Binder replacements against a DUF2294 domain-containing protein

Target, a DUF2294 domain-containing protein: MLNTELEYRERIRKLAVCIVKHYRGKGPDNVKVSLNSPLRVTVEIQGTLSNLSEILVHEGAVEKVSDYWNVLRPYLEKEFMREAEKTLGSPFTYTWEVCPSVHGDGHIIITLELQHIPRLD

Starting minibinder: SIVKELNPENISVESLVKKINEYSKEDKDKVFKEGEKYAKKHNIDGKYEIKEAKDILKNGKPKSGNIIPSIFLLVDVAILFEVVLEREKQ

Computed backbone of the complex, before any changes:
């Protein structure tokens, strides 16, 4: 039970790192996977901006940087959800939020509501 | 604004390179120089990204395997152009 939970969290964490790195060329600063219940998982991703994006945010272009993430978000979201379903072995519903940072770095929150207890193979 | 002109279904390195290369060489040199100044101002190392962007703009494509990150990089570059050149008008 505990080992399965740890493996499950680590696989989802690695997925989040891989997806951000694939799209941004740079891994996130932090990924936190929280098991709120047996059927609810929250993934918090911090530091999703490239160095150039961070420079732009500090120069006051935070809205422009945020806006293009919203344009490109569907591609990140679609790939993450597809790979997460394979990883978990369970269908789910989800929410996806992009939270502005007070200090300019990106923050993504994903909440998954699973239909079944996750399966690891 | 470049962000409003993005079409996620048709966005490509080629289309972004073409759009950015519509600027004169003088404007491109100025914008990248200002980008380096912004990087120093905020103590953020942007040297690698700026060099990579210049290489893509010169060659028309990234060296290898980095199509999606190159798109994000070039959108950042286009925003940098807007920031620098709008400030110059003011």

All structures here, and all gains, losses and neutral effects, are computational estimates rather than measurements.

1. Relative to the starting binder, replacing proline 8 with tryptophan and isoleucine 11 with valine is predicted to strengthen the association. In a binder loop, Pro8 rests on target Val71, and its backbone hydrogen-bonds to target Tyr75. Trp8 gives up that bond but covers target Tyr68 as well as Val71, while binder Leu6 leaves Val71. Position 11 has no steady contact before or after. The broad indole ring may explain the gain, although neither replacement is isolated. This candidate becomes the current lead.

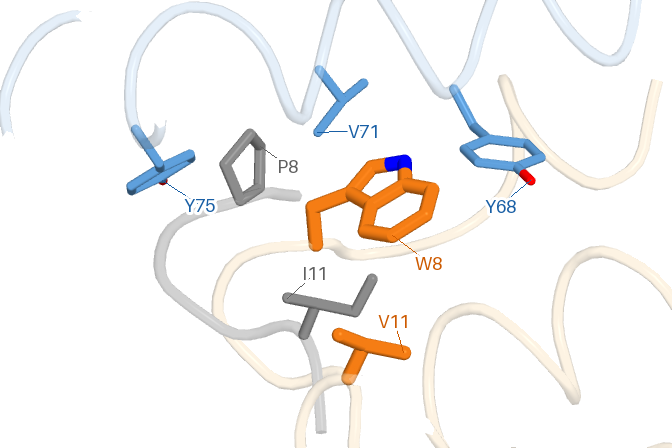
Proline 8 to tryptophan and isoleucine 11 to valine, with old side chains gray, new ones orange, and target Tyr68, Val71 and Tyr75 blue. Dashes in these pictures mark polar contacts in a single prediction; some don't hold up in repeat predictions, and the text doesn't count them.

2. In the complex, histidine 42 to tyrosine with proline 69 to phenylalanine is computed to be affinity-neutral. On binder helix 2, Tyr42 keeps histidine's contacts with target His58 and Glu59 and adds a hydrogen bond to the His58 backbone. On helix 4, Phe69 stays against target Arg24 and Gly25 but loses Tyr23. These shifts may offset each other, and the current lead stands.

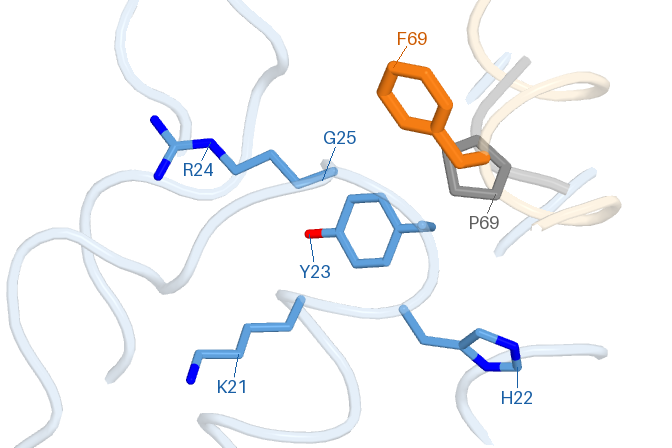
Proline 69 to phenylalanine, with target Tyr23, Arg24 and Gly25.

3. When aspartate 45 to asparagine and aspartate 76 to tyrosine are applied, binding is expected to weaken. Loop residue 45 keeps its backbone hydrogen bond to target Asn51. On helix 4, Asp76 hydrogen-bonds to target Ser50, Ser53 and Tyr68, whereas Tyr76 retains only some of the packing. A compact carboxylate suits this cluster of hydroxyl groups, so its removal is the likelier cause. Neither replacement is kept.

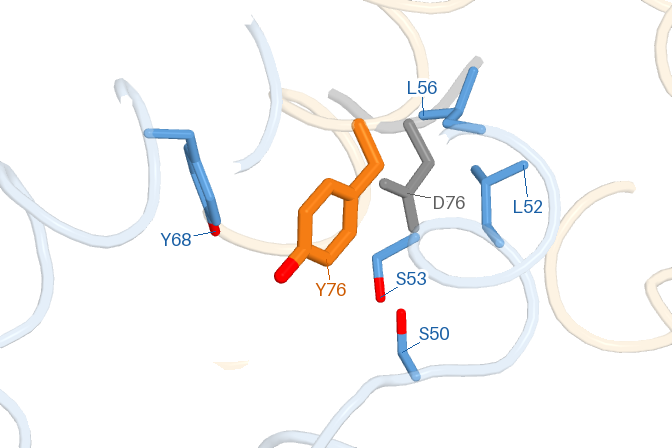
Aspartate 76 to tyrosine, with target Ser50, Ser53 and Tyr68.

4. Change: serine 1 to alanine and leucine 73 to glutamine. Predicted verdict: destabilizing for binding. The terminal Ser1 only grazes target Lys64 and Asp67, and Leu73 on helix 4 brushes target Leu52; neither new residue makes steady contact. Binder Trp8 also leaves target Tyr68, though binder Asp76 gains a salt bridge to target Arg24. The contacts give no clear explanation, and the candidate is dropped.

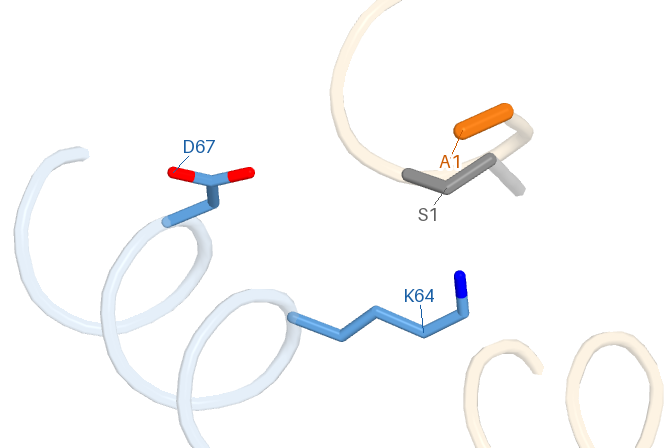
Serine 1 to alanine, with target Lys64 and Asp67.

5. As I read the prediction, isoleucine 2 to valine with tyrosine 38 to phenylalanine is a non-event for binding. Loop position 2 has no lasting contact in either form. On helix 2, Phe38 lies against target Glu59 just as tyrosine does, which suggests the hydroxyl is dispensable. The current lead is unchanged.

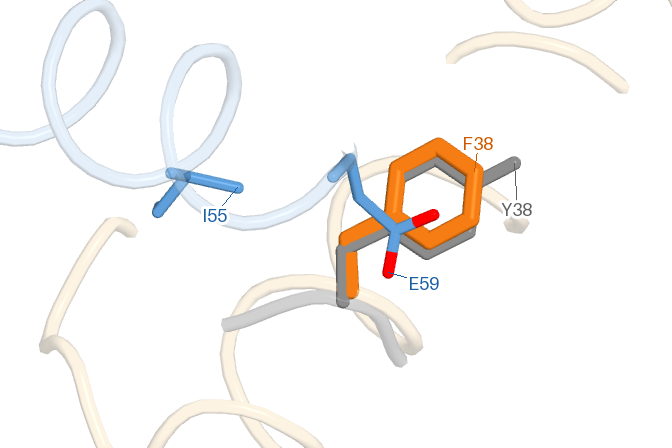
Tyrosine 38 to phenylalanine, with target Ile55 and Glu59.

6. Relative to the current lead, valine 3 to isoleucine with proline 69 to phenylalanine leaves the predicted association about the same. Val3, in a loop, sits against target Asp67 and Tyr68, while Ile3 merely skims Tyr68. Phe69 covers target Tyr23, Arg24 and Gly25, as proline does. Binder Trp8 trades target Tyr68 for Leu72 and Tyr75, so contact seems to be redistributed. Nothing carries forward.

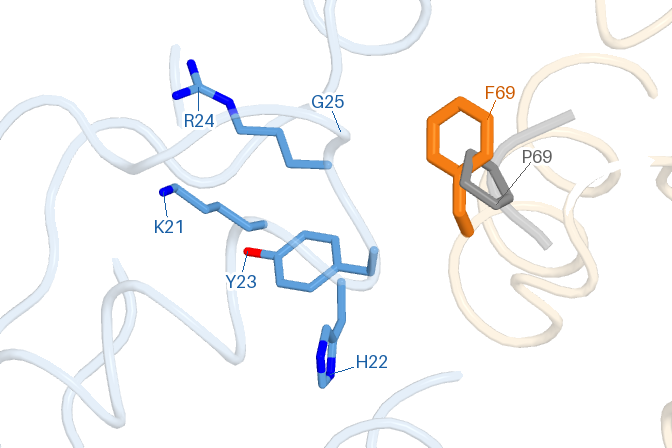
Proline 69 to phenylalanine beside target Lys21 through Gly25.

7. With glycine 46 to leucine and proline 69 to leucine, binding is expected to persist largely unchanged. Loop residue Gly46 hardly reaches target Ile55, whereas Leu46 lies against target Asn51, Leu52 and Ile55. Leu69 keeps proline's partners. Binder Ala39 and Ile44 lose target Ile55 and Glu54 respectively, perhaps cancelling the added nonpolar packing. The current lead stays.

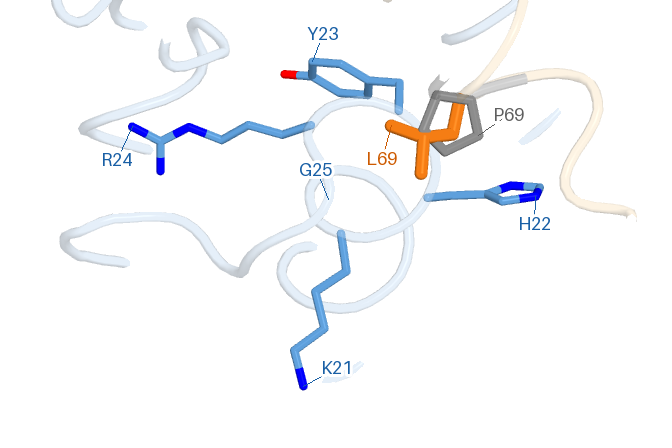
Proline 69 to leucine, with target Tyr23, Arg24 and Gly25.

8. Change: isoleucine 44 to valine, aspartate 76 to tyrosine and glutamate 86 to aspartate. Computed verdict: destabilizing for binding. In its loop, the shorter Val44 no longer reaches target Glu54 or His58. On helix 4, Asp86 loses glutamate's salt bridge to target Lys64, and Tyr76 again forfeits the hydrogen bonds to the target's hydroxyl cluster. Each could contribute, but the parallel with candidate 3 points toward Tyr76. All are discarded.

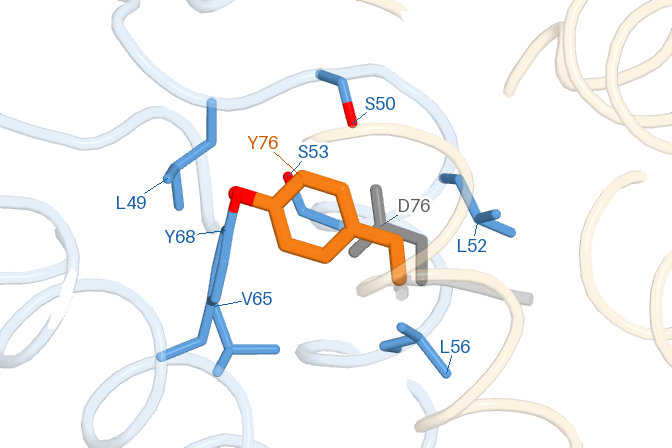
Aspartate 76 to tyrosine, with target Ser50, Leu52, Ser53, Leu56 and Tyr68.

9. The way I see it, aspartate 45 to asparagine with phenylalanine 72 to tyrosine makes little difference to predicted binding. Residue 45 bonds to target Asn51 through its backbone, which asparagine preserves. On helix 4, either aromatic ring at 72 meets target Tyr68 and Leu72. The current lead stands, and the apparent tolerance of Asn45 further implicates Tyr76 in candidate 3.

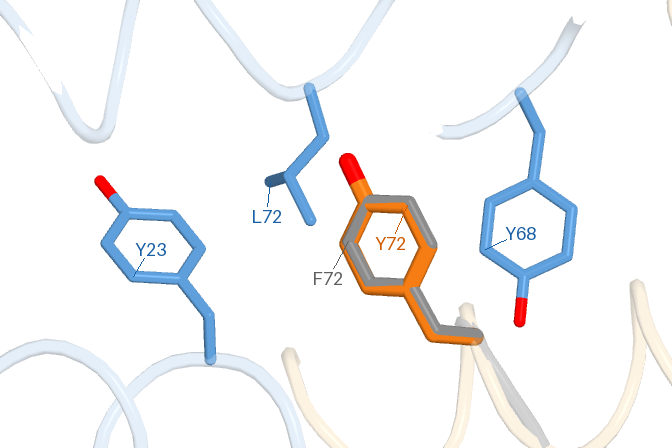
Phenylalanine 72 to tyrosine, with target Tyr23, Tyr68 and Leu72.

10. Valine 3 to histidine with leucine 80 to phenylalanine weakens the modelled association relative to the current lead. His3 touches target Lys64 in place of Asp67 and Tyr68, and binder Trp8 also loses that tyrosine. On helix 4, Phe80 adds target Leu52 and Ile55 to leucine's contact with Leu56. Thinner cover of target Tyr68 or crowding by the new ring might outweigh the extra packing. The pair is set aside.

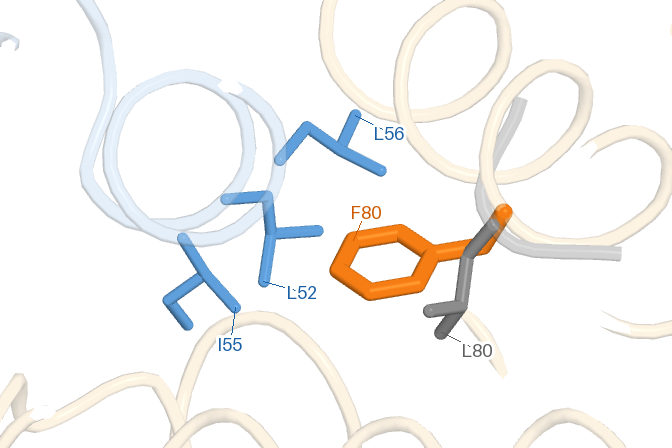
Leucine 80 to phenylalanine, with target Leu52, Ile55 and Leu56.

11. The combination of lysine 41 to arginine, glutamate 49 to phenylalanine and isoleucine 79 to valine is predicted to reduce affinity. Arg41 on helix 2 preserves the salt bridge to target Glu59, and Val79 on helix 4 still meets target Leu56, Lys64 and Tyr68. On helix 3, Phe49 keeps target Asn51 but leaves Leu52 for Arg24 and Gly25. Exchanging a charge for a bulky ring there is a plausible but unproven cause. None is retained.

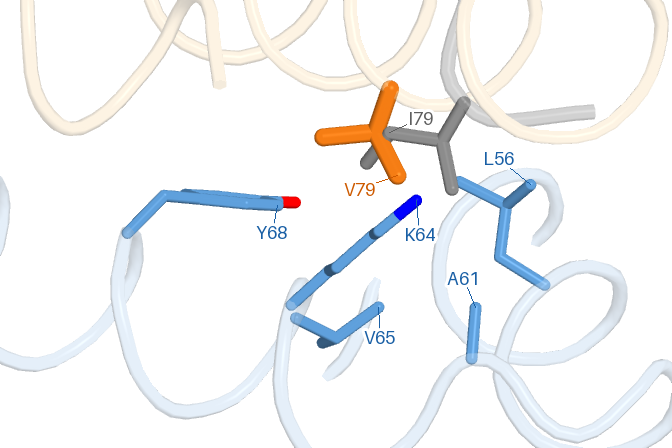
Isoleucine 79 to valine, with target Leu56, Lys64 and Tyr68.

12. When phenylalanine 72 to alanine and glutamate 82 to aspartate are applied, binding is expected to hold roughly steady. Ala72 keeps target Tyr68 but loses target Leu72. Further along helix 4, the salt bridge from residue 82 to target Lys64 fades to a glancing touch, and binder Asp76 loses its hydrogen bond to target Tyr68. The contacts do not explain why this is tolerated. The current lead remains.

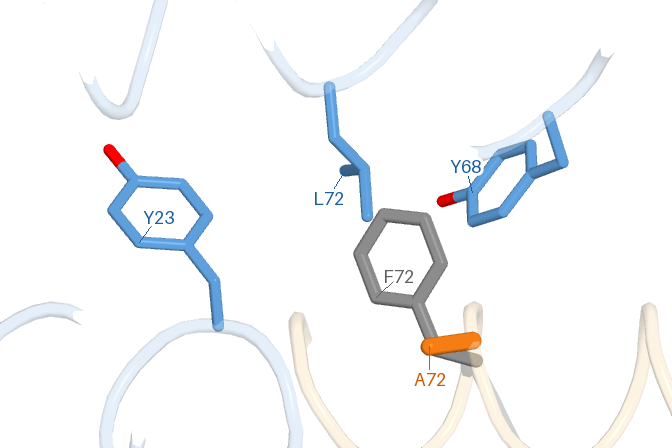
Phenylalanine 72 to alanine, with target Tyr23, Tyr68 and Leu72.

13. Change: proline 69 to phenylalanine and aspartate 76 to glutamate. Predicted verdict: neutral for binding. Phe69 touches target Arg24 and Gly25 but no longer Tyr23. Glu76 packs less widely than aspartate, yet keeps the hydrogen bonds to target Ser50, Ser53 and Tyr68. Set beside the Tyr76 candidates, this suggests the carboxylate matters more than exact chain length. Neither replacement is adopted.

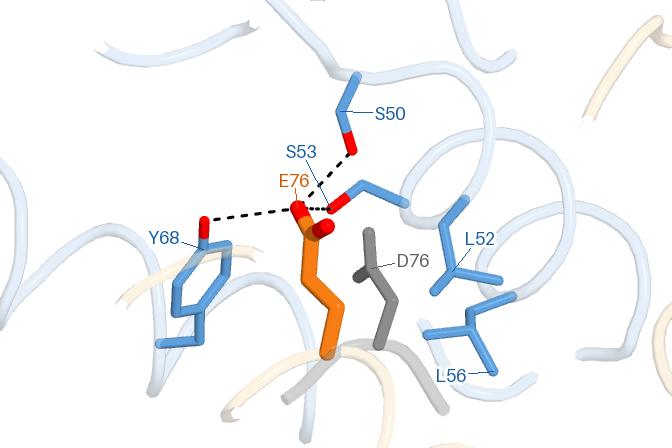
Aspartate 76 to glutamate, with target Ser50, Ser53 and Tyr68.

14. To my eye, tyrosine 38 to tryptophan, histidine 42 to tyrosine and proline 69 to tyrosine amount to a non-event for computed binding. Trp38 reaches target Ile55 as well as Glu59, Tyr42 again bonds to the target His58 backbone, and Tyr69 keeps target Arg24 and Gly25 while losing Tyr23. Larger aromatics appear to fit these sites without net benefit, so the current lead stays.

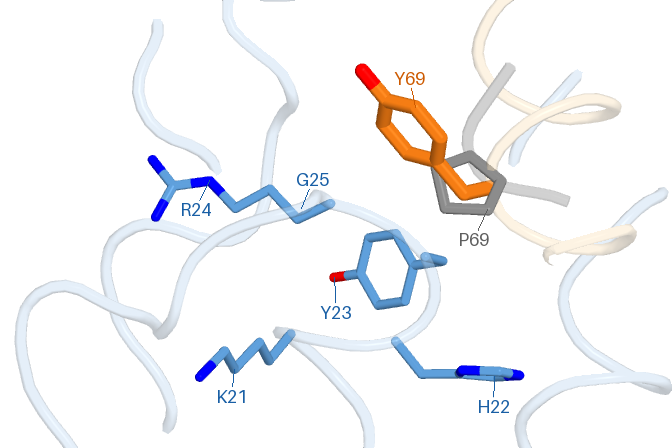
Proline 69 to tyrosine, with target Tyr23, Arg24 and Gly25.

15. Relative to the current lead, proline 69 to phenylalanine, valine 75 to serine and isoleucine 79 to valine strengthen the predicted association. All lie on helix 4 and keep their target partners: Tyr23, Arg24 and Gly25 for Phe69; Tyr68 for Ser75; and Leu56, Lys64 and Tyr68 for Val79. Elsewhere, binder Asn66 gains a hydrogen bond to the target His22 backbone, and binder Ile71 and Phe72 reach target Leu72 and Trp69 respectively. Binder Val3 loses its packing and Glu82 its salt bridge. Smaller side chains at 75 and 79 may let the helix settle more snugly, but Phe69 and Val79 appear earlier without a gain, and Ser75 is never tested alone. Together they form the new current lead.

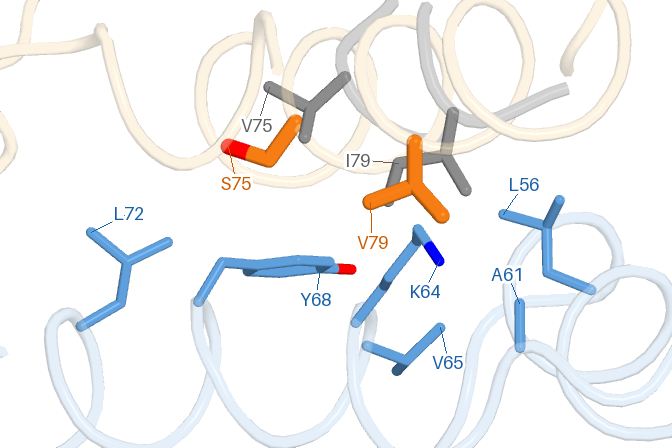
Isoleucine 79 to valine and valine 75 to serine, with target Leu56, Lys64, Tyr68 and Leu72.

16. In the complex, aspartate 45 to isoleucine with asparagine 66 to methionine is predicted to reduce affinity sharply. In the current lead, these loop residues hydrogen-bond to target Asn51 and His22 respectively. The candidate cannot be placed reliably on the target, so its contacts are unknown. Methionine lacks asparagine's side-chain amide, and branched isoleucine might distort a loop that accepts aspartate or asparagine; either could be responsible. Both are rejected.

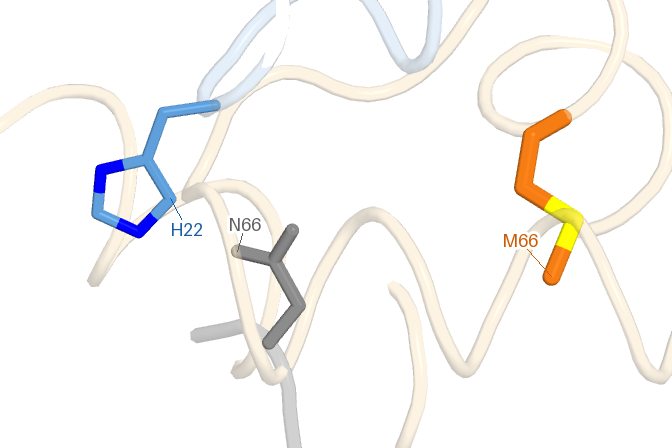
Asparagine 66 to methionine near target His22, with the candidate laid onto the earlier design's pose.

17. When tyrosine 38 to leucine and isoleucine 71 to glutamine are applied, binding is expected to stay about level. Leu38 still leans on target Glu59, so a ring seems unnecessary there. On helix 4, polar Gln71 only brushes target Leu72, where isoleucine packs, suggesting that this nonpolar contact is not essential. The current lead is kept.

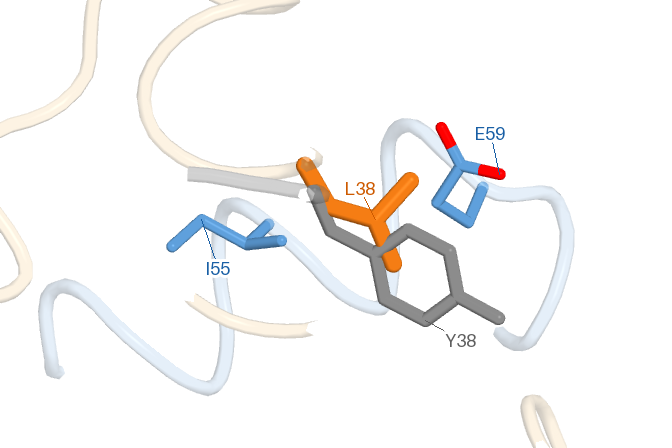
Tyrosine 38 to leucine, with target Ile55 and Glu59.

18. Change: tryptophan 8 to proline, tyrosine 38 to leucine and serine 75 to alanine. Modelled verdict: neutral for binding. Pro8 keeps target Val71 but loses Tyr68. Binder Leu6 now covers both, and binder Val11 meets target Leu72, possibly compensating. Leu38 retains target Glu59 and Ala75 retains target Tyr68, hinting that small size matters more than a hydroxyl at 75. The current lead stands.

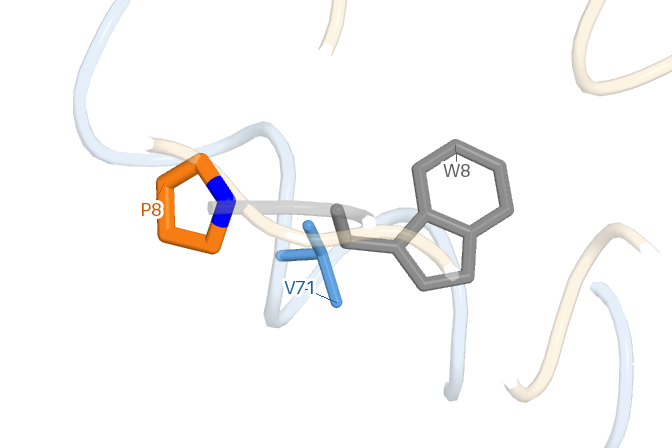
Tryptophan 8 to proline near target Val71, with the old binder laid onto the new pose.

The best design overall is candidate 15, which carries Trp8, Val11, Phe69, Ser75 and Val79. It is predicted to bind far better than the starting design, and its interface is modelled with confidence.

Final sequence: SIVKELNWENVSVESLVKKINEYSKEDKDKVFKEGEKYAKKHNIDGKYEIKEAKDILKNGKPKSGNIIFSIFLLSDVAVLFEVVLEREKQ

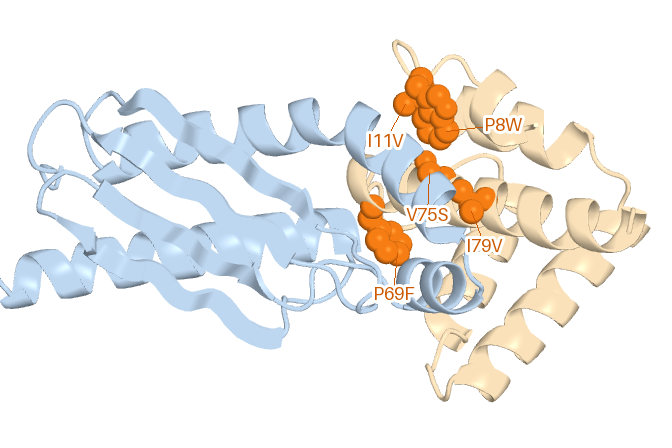
The whole final complex, with the target pale blue, the binder pale orange and side chains that differ from the start as orange spheres.

The predictions favor an interface built on binder helix 4, with a carboxylate at 76 facing target Ser50, Ser53 and Tyr68. Around it, they favor a small residue at 75 combined with Val79 and Phe69, and Leu80 against target Leu56. Binder Phe72 occupies a nonpolar patch including target Tyr23, Tyr68 and Trp69, though an earlier lead tolerates alanine there.

Beyond that helix, the favored design keeps hydrogen bonds from binder Asn66 to target His22 and from the backbone of a small polar residue 45 to target Asn51. It also keeps binder Ile44 on target Ile55, a positive residue 41 near target Glu59, and nonpolar cover for target Tyr68 and Val71, which binder Trp8 or Leu6 can supply. Larger aromatics at binder 38 and 42 bring no evident benefit.

The predictions most consistently disfavor tyrosine at binder 76, and most strongly the hydrophobic pair Ile45 and Met66. Candidates containing Gln73, Phe80 or Phe49 also fare worse, although their accompanying replacements may share the responsibility.